The target, the HTH-type transcriptional regulator BetI: MAKRSIKEMRRDELMDAAIEVIGEVGLVNATVAAIAGKAGMSAGLVNHYFDSKQELLALAMRNLSNLFRKDILDILPADATPGERLRAIVDGSFSPQHFRGAKREAWMQFMMASQSEPAIRHLMRVTGARFVSNIRYAVKGLVPESEIDDVADGIAAMIDGFFWQIAADYDEEDFERARRICWRYVCLVIPSAGSAGQTARAVP

The starting design, an 81-residue minibinder: MEDPYEKFGDLYEAAKAFYNRVKEQGDEEMAAVVLRLIARGRYKSLKKIGKDYLRGKSSREEFIERAREILESASSSDDDD

Predicted structure:
């Protein structure tokens, strides 16, 4: 594991504190002073590690996006077919181990704010671009070029819709149900994705 | 040490934990078939053969054979059991 600098450690501590504060009191009340206090730092010291509150929020949002969606690539065969890759994206999106507590609440605060705050909406689009790109890559091998964007955006929207529906007091069945329904949706829009016993050839 | 299917009720989390345990044991062949089952969404099937293996009811070789049979079947999902 690469050694982290003191600056990187402090930035991570502030990012973690931001997530906690946003989850506890919401984005409006998550002031620099509140975040600094949670991290055990002065508000003035925060400016040493971040150029703006916006930069700190971007780091927090990127961290949450990675946490909820990064596991997908960790358990994928080197020779995964497009269908296997797409299944991993759907199933890995619904991992209850990390979608709880302050992390869940902070993510929900970001999603809610994006509806009325263009700056948050932009941050959310930028931090989510890799996730949508991963979906497009998998879909590319399964549908005509002209359909890739619409199909990938539909899958992404389906996944996001279930994040809105899963309540704070969810049980593990809610996540299994989300994975099952999302995968059935994928099979409806990409019938070849459901041919797990018949490997579809990847299309360059 | 902890049985992944005792630790996790969620089948996806249990499957990941089982894979990590097999990988930590250094069994590349077993890890490969478990990983493929996960990639194809065969979580219920993995639980069934995995619990037999973890309980000592089947050998490593029997597990791998059953895993490969599942991977060769025409079924596209465990959801259809």

The site on BetI combined nonpolar surface at I75, P77 and P96 with acidic groups at D71, D79, E84 and D91 and a basic one at R179. The binder met it mainly with the loop residue D10, its first helix (Y12, E13, K16, Y19), its second (L35, R36, A39, R40) and Y43 on its third. Nothing was tested at the bench: all structures and effects on binding were a model's predictions. Each variant was built on and compared with the incumbent, the best design up to that point.

## E13N

E13N, in the binder's first helix, was predicted to leave binding about the same and was not kept. Asparagine preserved the glutamate's hydrogen bond to target S95 and its contact with P96, suggesting that the negative charge was dispensable.

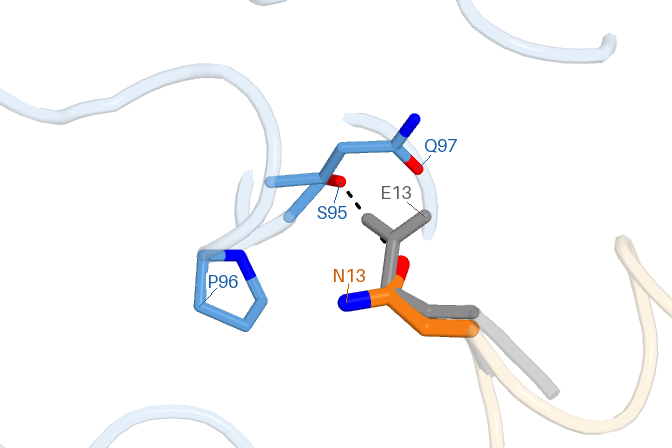
E13N beside target S95, P96 and Q97, with the old side chain gray, the new one orange and target residues blue. Each close-up shows one of several predicted models, with close polar atoms joined by dashes; a bond that most other predictions lack is treated as absent in the text.

## G41D

By the model, G41D was less likely to bind, so glycine stayed. This loop residue had grazed target R87 and D91, and the variant could not be placed reliably. Crowding or repulsion from D91 may have been responsible.

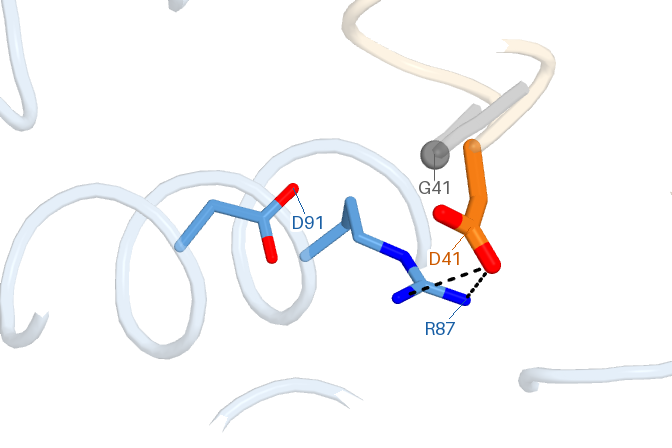
G41D with target R87 and D91.

## A74T

Predicted binding held level with A74T, and the starting design remained the incumbent. Neither alanine nor threonine made lasting contact with BetI from this loop position.

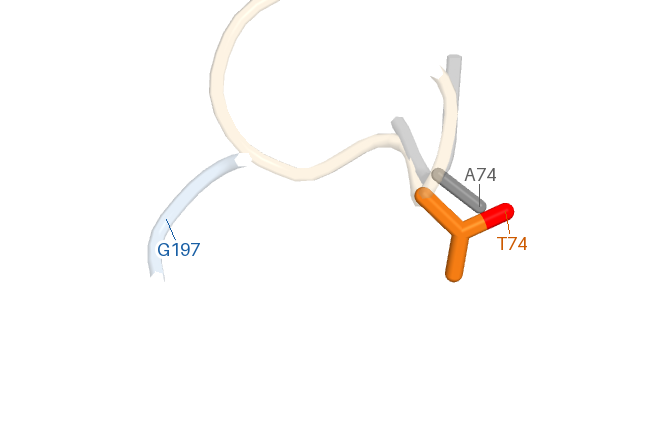
A74T with target G197.

## Y19L

Y19L was predicted to bind much more tightly and became the incumbent. In the first helix, tyrosine had rested against target I75, which leucine only brushed. The binder shifted: its Y12 gained a hydrogen bond to target D71 and its F8 reached target Q97, while some contacts with target I75 and P77 lapsed. Removing the bulky ring probably allowed a better overall fit.

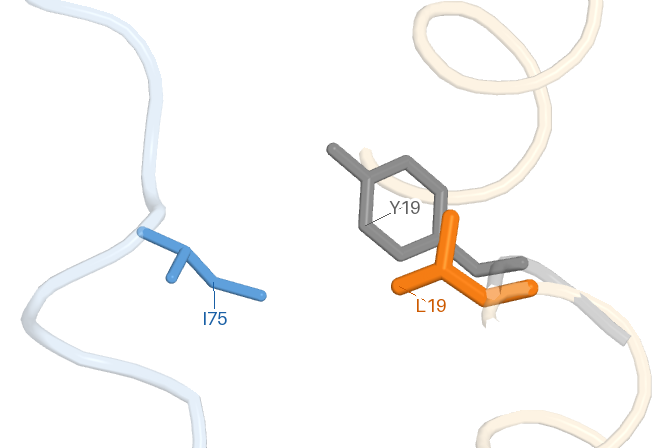
Y19L beside target I75.

## R36K

The second-helix substitution R36K made no appreciable difference to predicted binding and was set aside. Arginine had formed salt bridges with target D79 and E84, whereas lysine held only E84. A positive charge at E84 appeared to suffice.

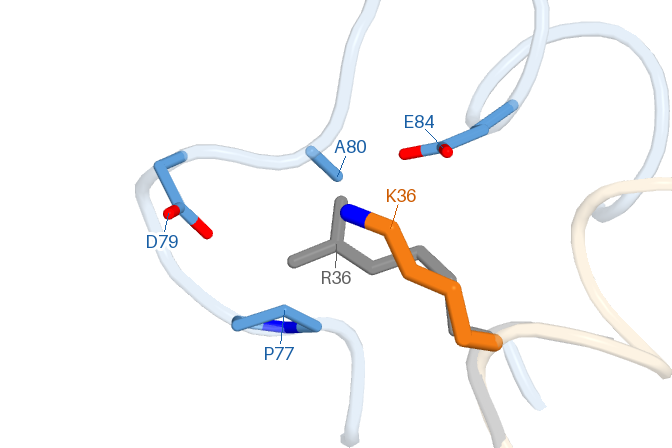
R36K with target P77, D79, A80 and E84.

## L19V

L19V was about as likely to bind as the incumbent, by the model, and leucine was retained. Valine gave up even the faint contact with target I75, supporting the idea that the earlier gain came from removing tyrosine.

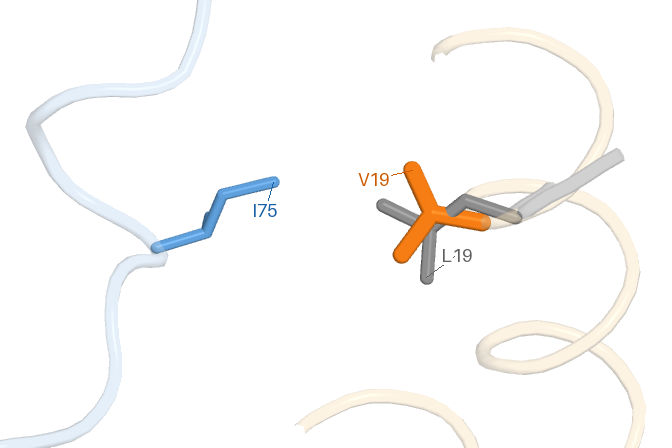
L19V with target I75.

## Y12Q

Y12Q was predicted to weaken binding severely and was dropped. The tyrosine had lain against target D71, D91, G92 and R179, with a hydrogen bond to D71. With glutamine, the model found no dependable arrangement. An amide can form hydrogen bonds too, but it presumably could not replace the ring's broad surface.

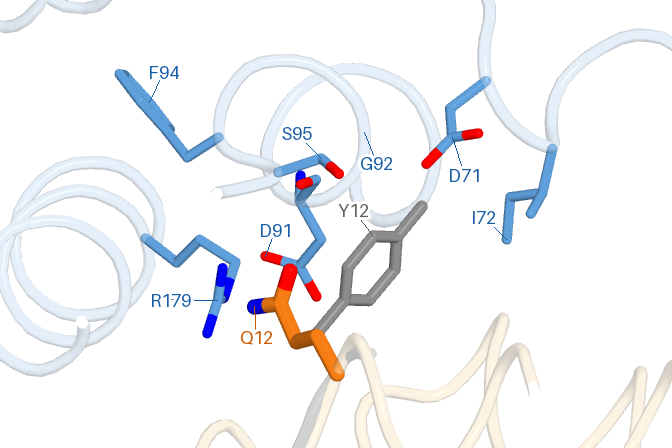
Y12Q laid onto the earlier design's pose, with target residues including D71, D91, G92 and R179.

## D10E

The D10E variant was predicted to bind far worse, so aspartate stayed. From its loop, D10 had formed a salt bridge with target R179, touched P96 and E172, and made a backbone hydrogen bond to E172. Glutamate held none of these, and in the shifted binder Y12 lost target G92 and R179. Since the charge was unchanged, the extra length was the likely problem.

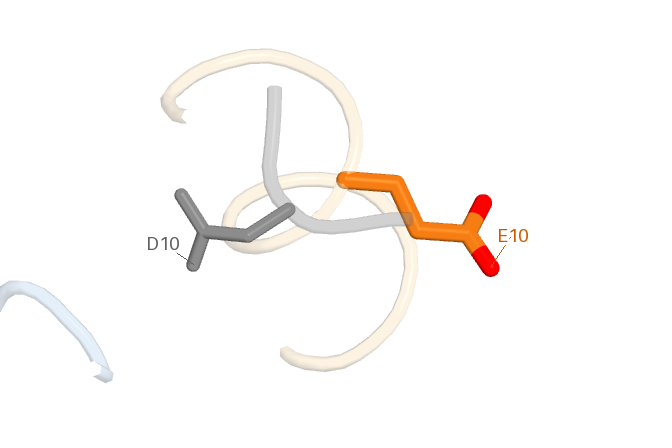
D10E with the old binder laid onto the new pose and no target residue near enough to draw.

## G9H

G9H had little effect on predicted binding and was not carried forward. Like glycine, histidine merely skimmed target E172, so the loop seemed to have room for a side chain without profiting from it.

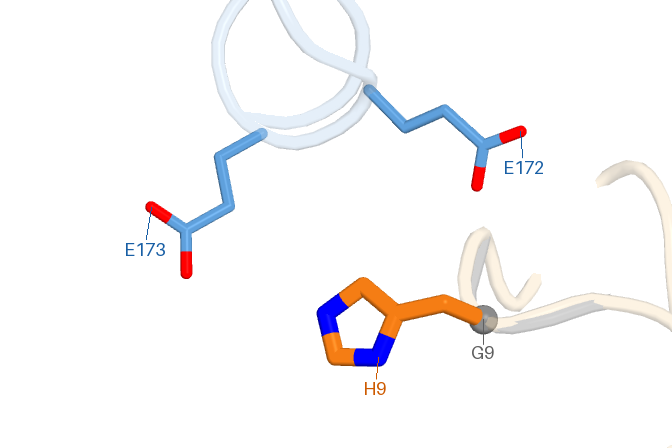
G9H near target E172 and E173.

## D10V

D10V was predicted to diminish binding sharply and was rejected. Valine could not pair with target R179 and also lost P96 and E172. The binder moved, its F8 meeting target D91, E176 and R179 while its Y12 again left target G92 and R179. Together with D10E, this pointed to a need for aspartate's particular reach and chemistry.

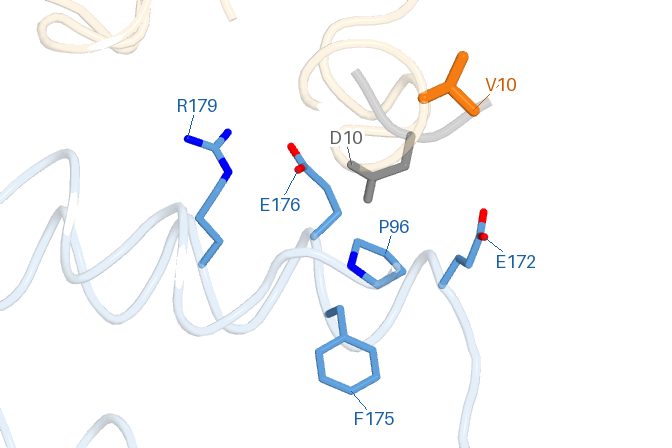
D10V with target P96, E172, F175, E176 and R179.

## Y12I

With Y12I the design was much less likely to bind, by the model, and the incumbent stood. Isoleucine touched target I72, D91 and R179 but lost G92 and the hydrogen bond to D71. The accompanying shift brought binder E13 near the like-charged target D71. Hydrophobicity alone apparently did not substitute for tyrosine's flat ring and hydroxyl.

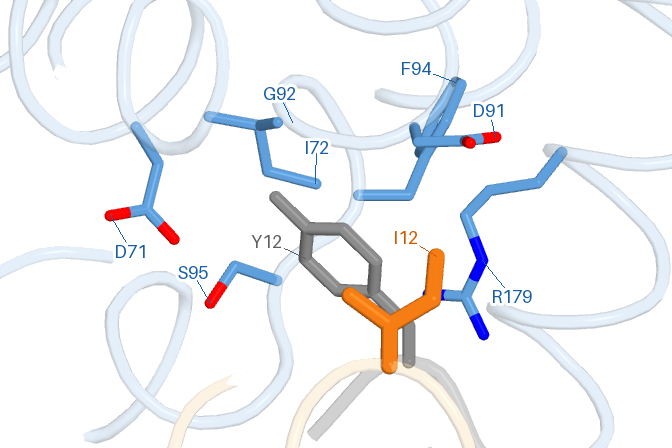
Y12I among target residues including D71, I72, D91 and R179.

## G9L

Binding was predicted to be essentially unchanged by G9L, which was not adopted. Leucine lacked glycine's glancing contact with target E172. As the binder repositioned, its D10 also lost E172, while its E13 gained a salt bridge to target R100 but approached the acidic E172. These changes may have offset one another.

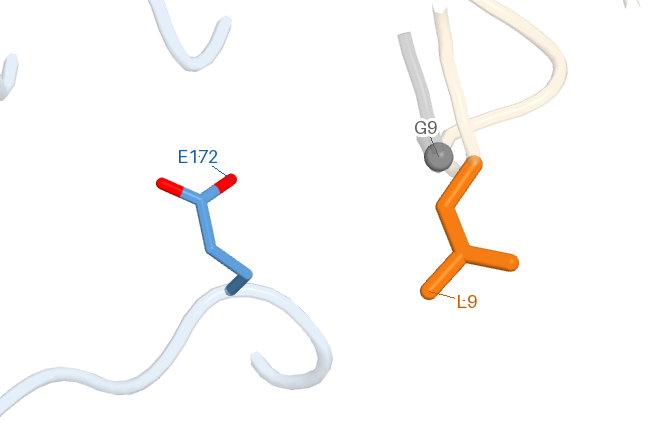
G9L with target E172.

## L71A

L71A, in the binder's fourth helix, was predicted to bind about as well as the incumbent and did not replace it. Leucine had scarcely reached target Q198, and alanine made no persistent contact, so there was little interface to lose.

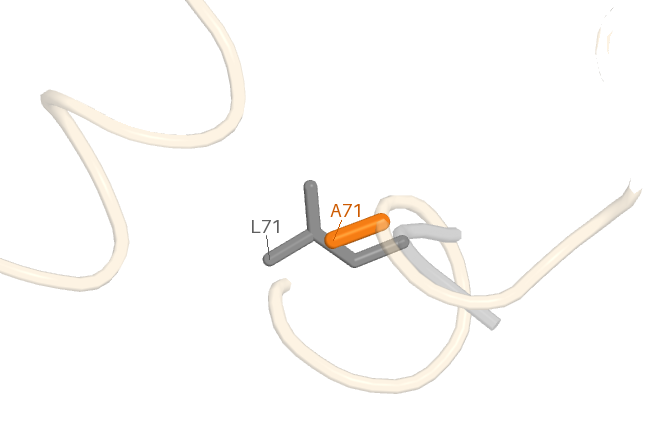
L71A, with no target residue close enough to show.

## R36L

The model predicted that R36L would bind much more weakly, and arginine was kept. Leucine could not form the salt bridges to target D79 and E84, and the variant's placement was uncertain. Given that lysine was tolerated, this acidic patch seemed to require a positive partner.

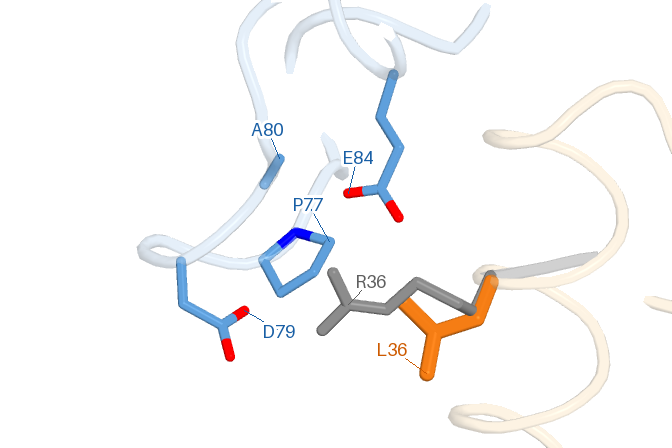
R36L laid onto the earlier design's pose, with target P77, D79, A80 and E84.

## E13V

E13V was predicted to boost binding and joined Y19L in the incumbent. Valine kept the contact with target P96 but gave up hydrogen bonds to S95 and the Q97 backbone. The binder resettled, bringing its Y12, K16 and R36 against target S95, I75 and P77 respectively, while its F8 and D10 lost some contacts. Because uncharged asparagine had been neutral in the starting design, the gain plausibly reflected a compact nonpolar group suiting the proline more than the removal of charge.

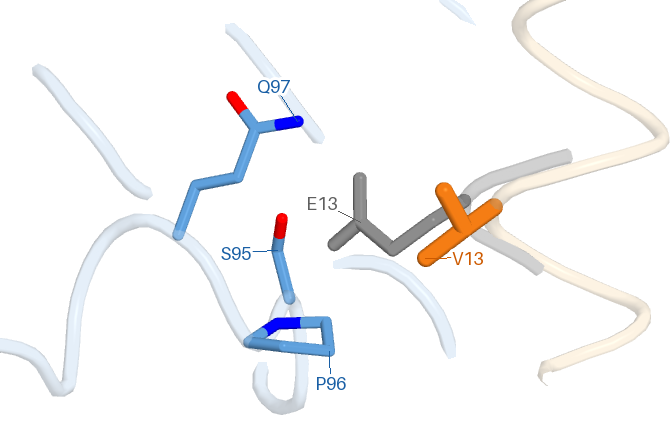
E13V beside target S95, P96 and Q97.

## Y12W

Y12W was predicted to bind worse and was discarded. Tryptophan retained tyrosine's contacts with target D91, S95 and R179 and added D71, I75, G92 and P96, so lost packing did not explain the result. Binder D10 moved near the like-charged target E176, one possible cost of accommodating the larger ring.

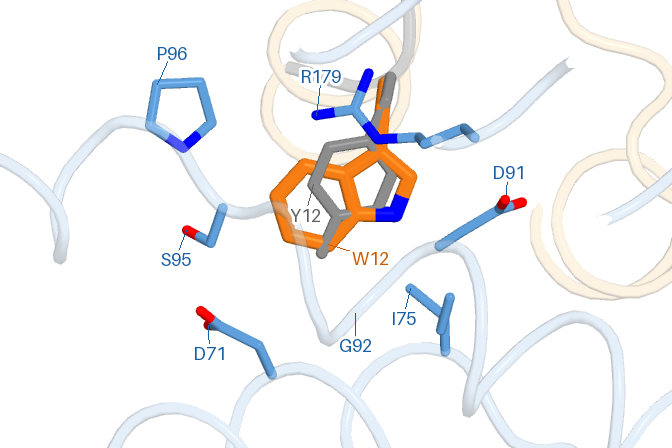
Y12W with target D71, I75, D91, G92, S95, P96 and R179.

## S76D

S76D was predicted neither to strengthen nor to weaken binding appreciably, and serine stayed. In the binder's C-terminal tail, both residues made only marginal contact with target G194.

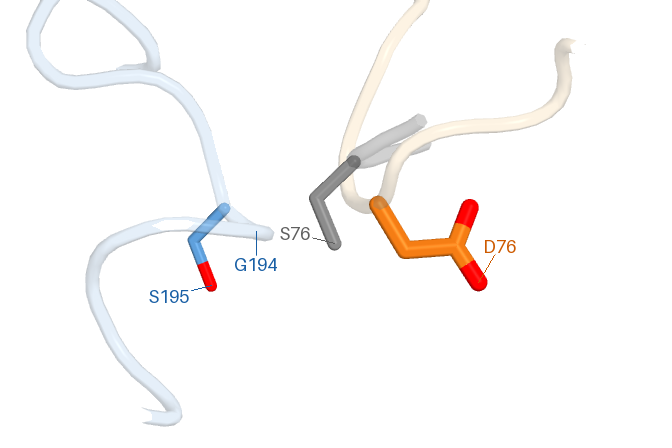
S76D near target G194 and S195.

## A39R

A39R left the design far less likely to bind, by the model, and was not kept. The second-helix alanine had nestled against target P77 and E84, and no reliable complex emerged with arginine. Although E84 offered an opposite charge, the space was probably too tight for so long a side chain.

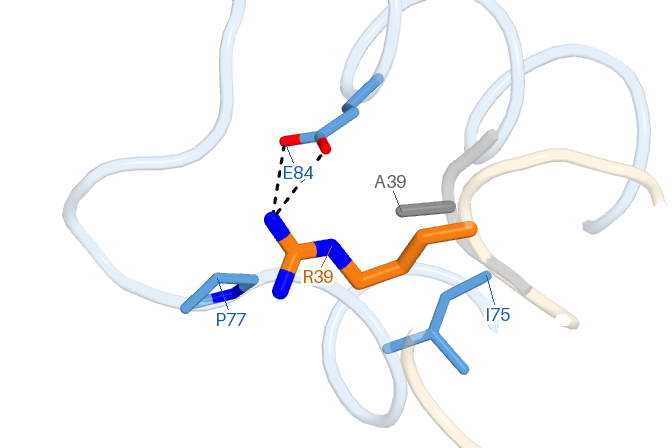
A39R with target I75, P77 and E84.

## The final design and what BetI wants

The best design overall was Y19L/E13V: MEDPYEKFGDLYVAAKAFLNRVKEQGDEEMAAVVLRLIARGRYKSLKKIGKDYLRGKSSREEFIERAREILESASSSDDDD

It was predicted to bind far better than the starting design, and its interface was modelled with confidence.

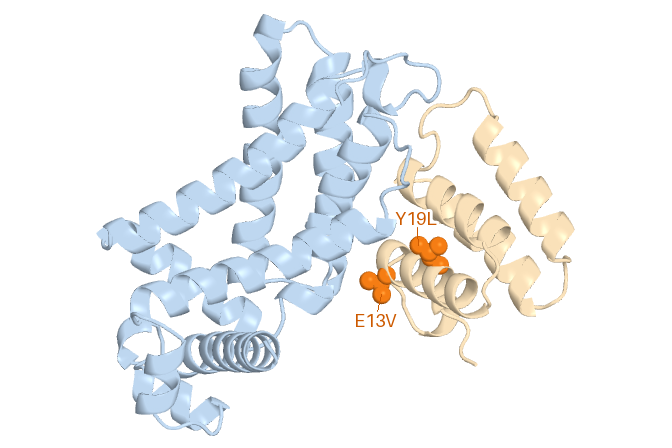
The final complex, with the target pale blue, the binder pale orange and the side chains that differ from the start as orange spheres.

The predictions favored aspartate at binder position 10, paired with target R179, and tyrosine at 12, against target D91, S95 and R179. Every replacement tried at either position fared worse. They also favored arginine or lysine at 36, facing target E84, a small alanine at 39 beside target P77, and glycine over aspartate at 41. Valine at 13 suited target P96, and position 19 did best with a modest aliphatic residue, leucine or valine.

The rest of the modelled interface was not varied. Binder K16 formed salt bridges with target D71 and D74, binder R40 paired with target E84, binder L35 and I38 covered target I75, and binder Y43 hydrogen-bonded to target D91. The substitutions tried at binder positions 9, 71, 74 and 76 made little difference.

Overall, the model preferred basic side chains toward the target's acidic patches and compact nonpolar ones near its I75 and prolines. It argued against lengthening or neutralizing binder D10, removing or enlarging the ring at 12, restoring tyrosine at 19, losing the charge at 36, and placing a long side chain at 39 or an acid at 41.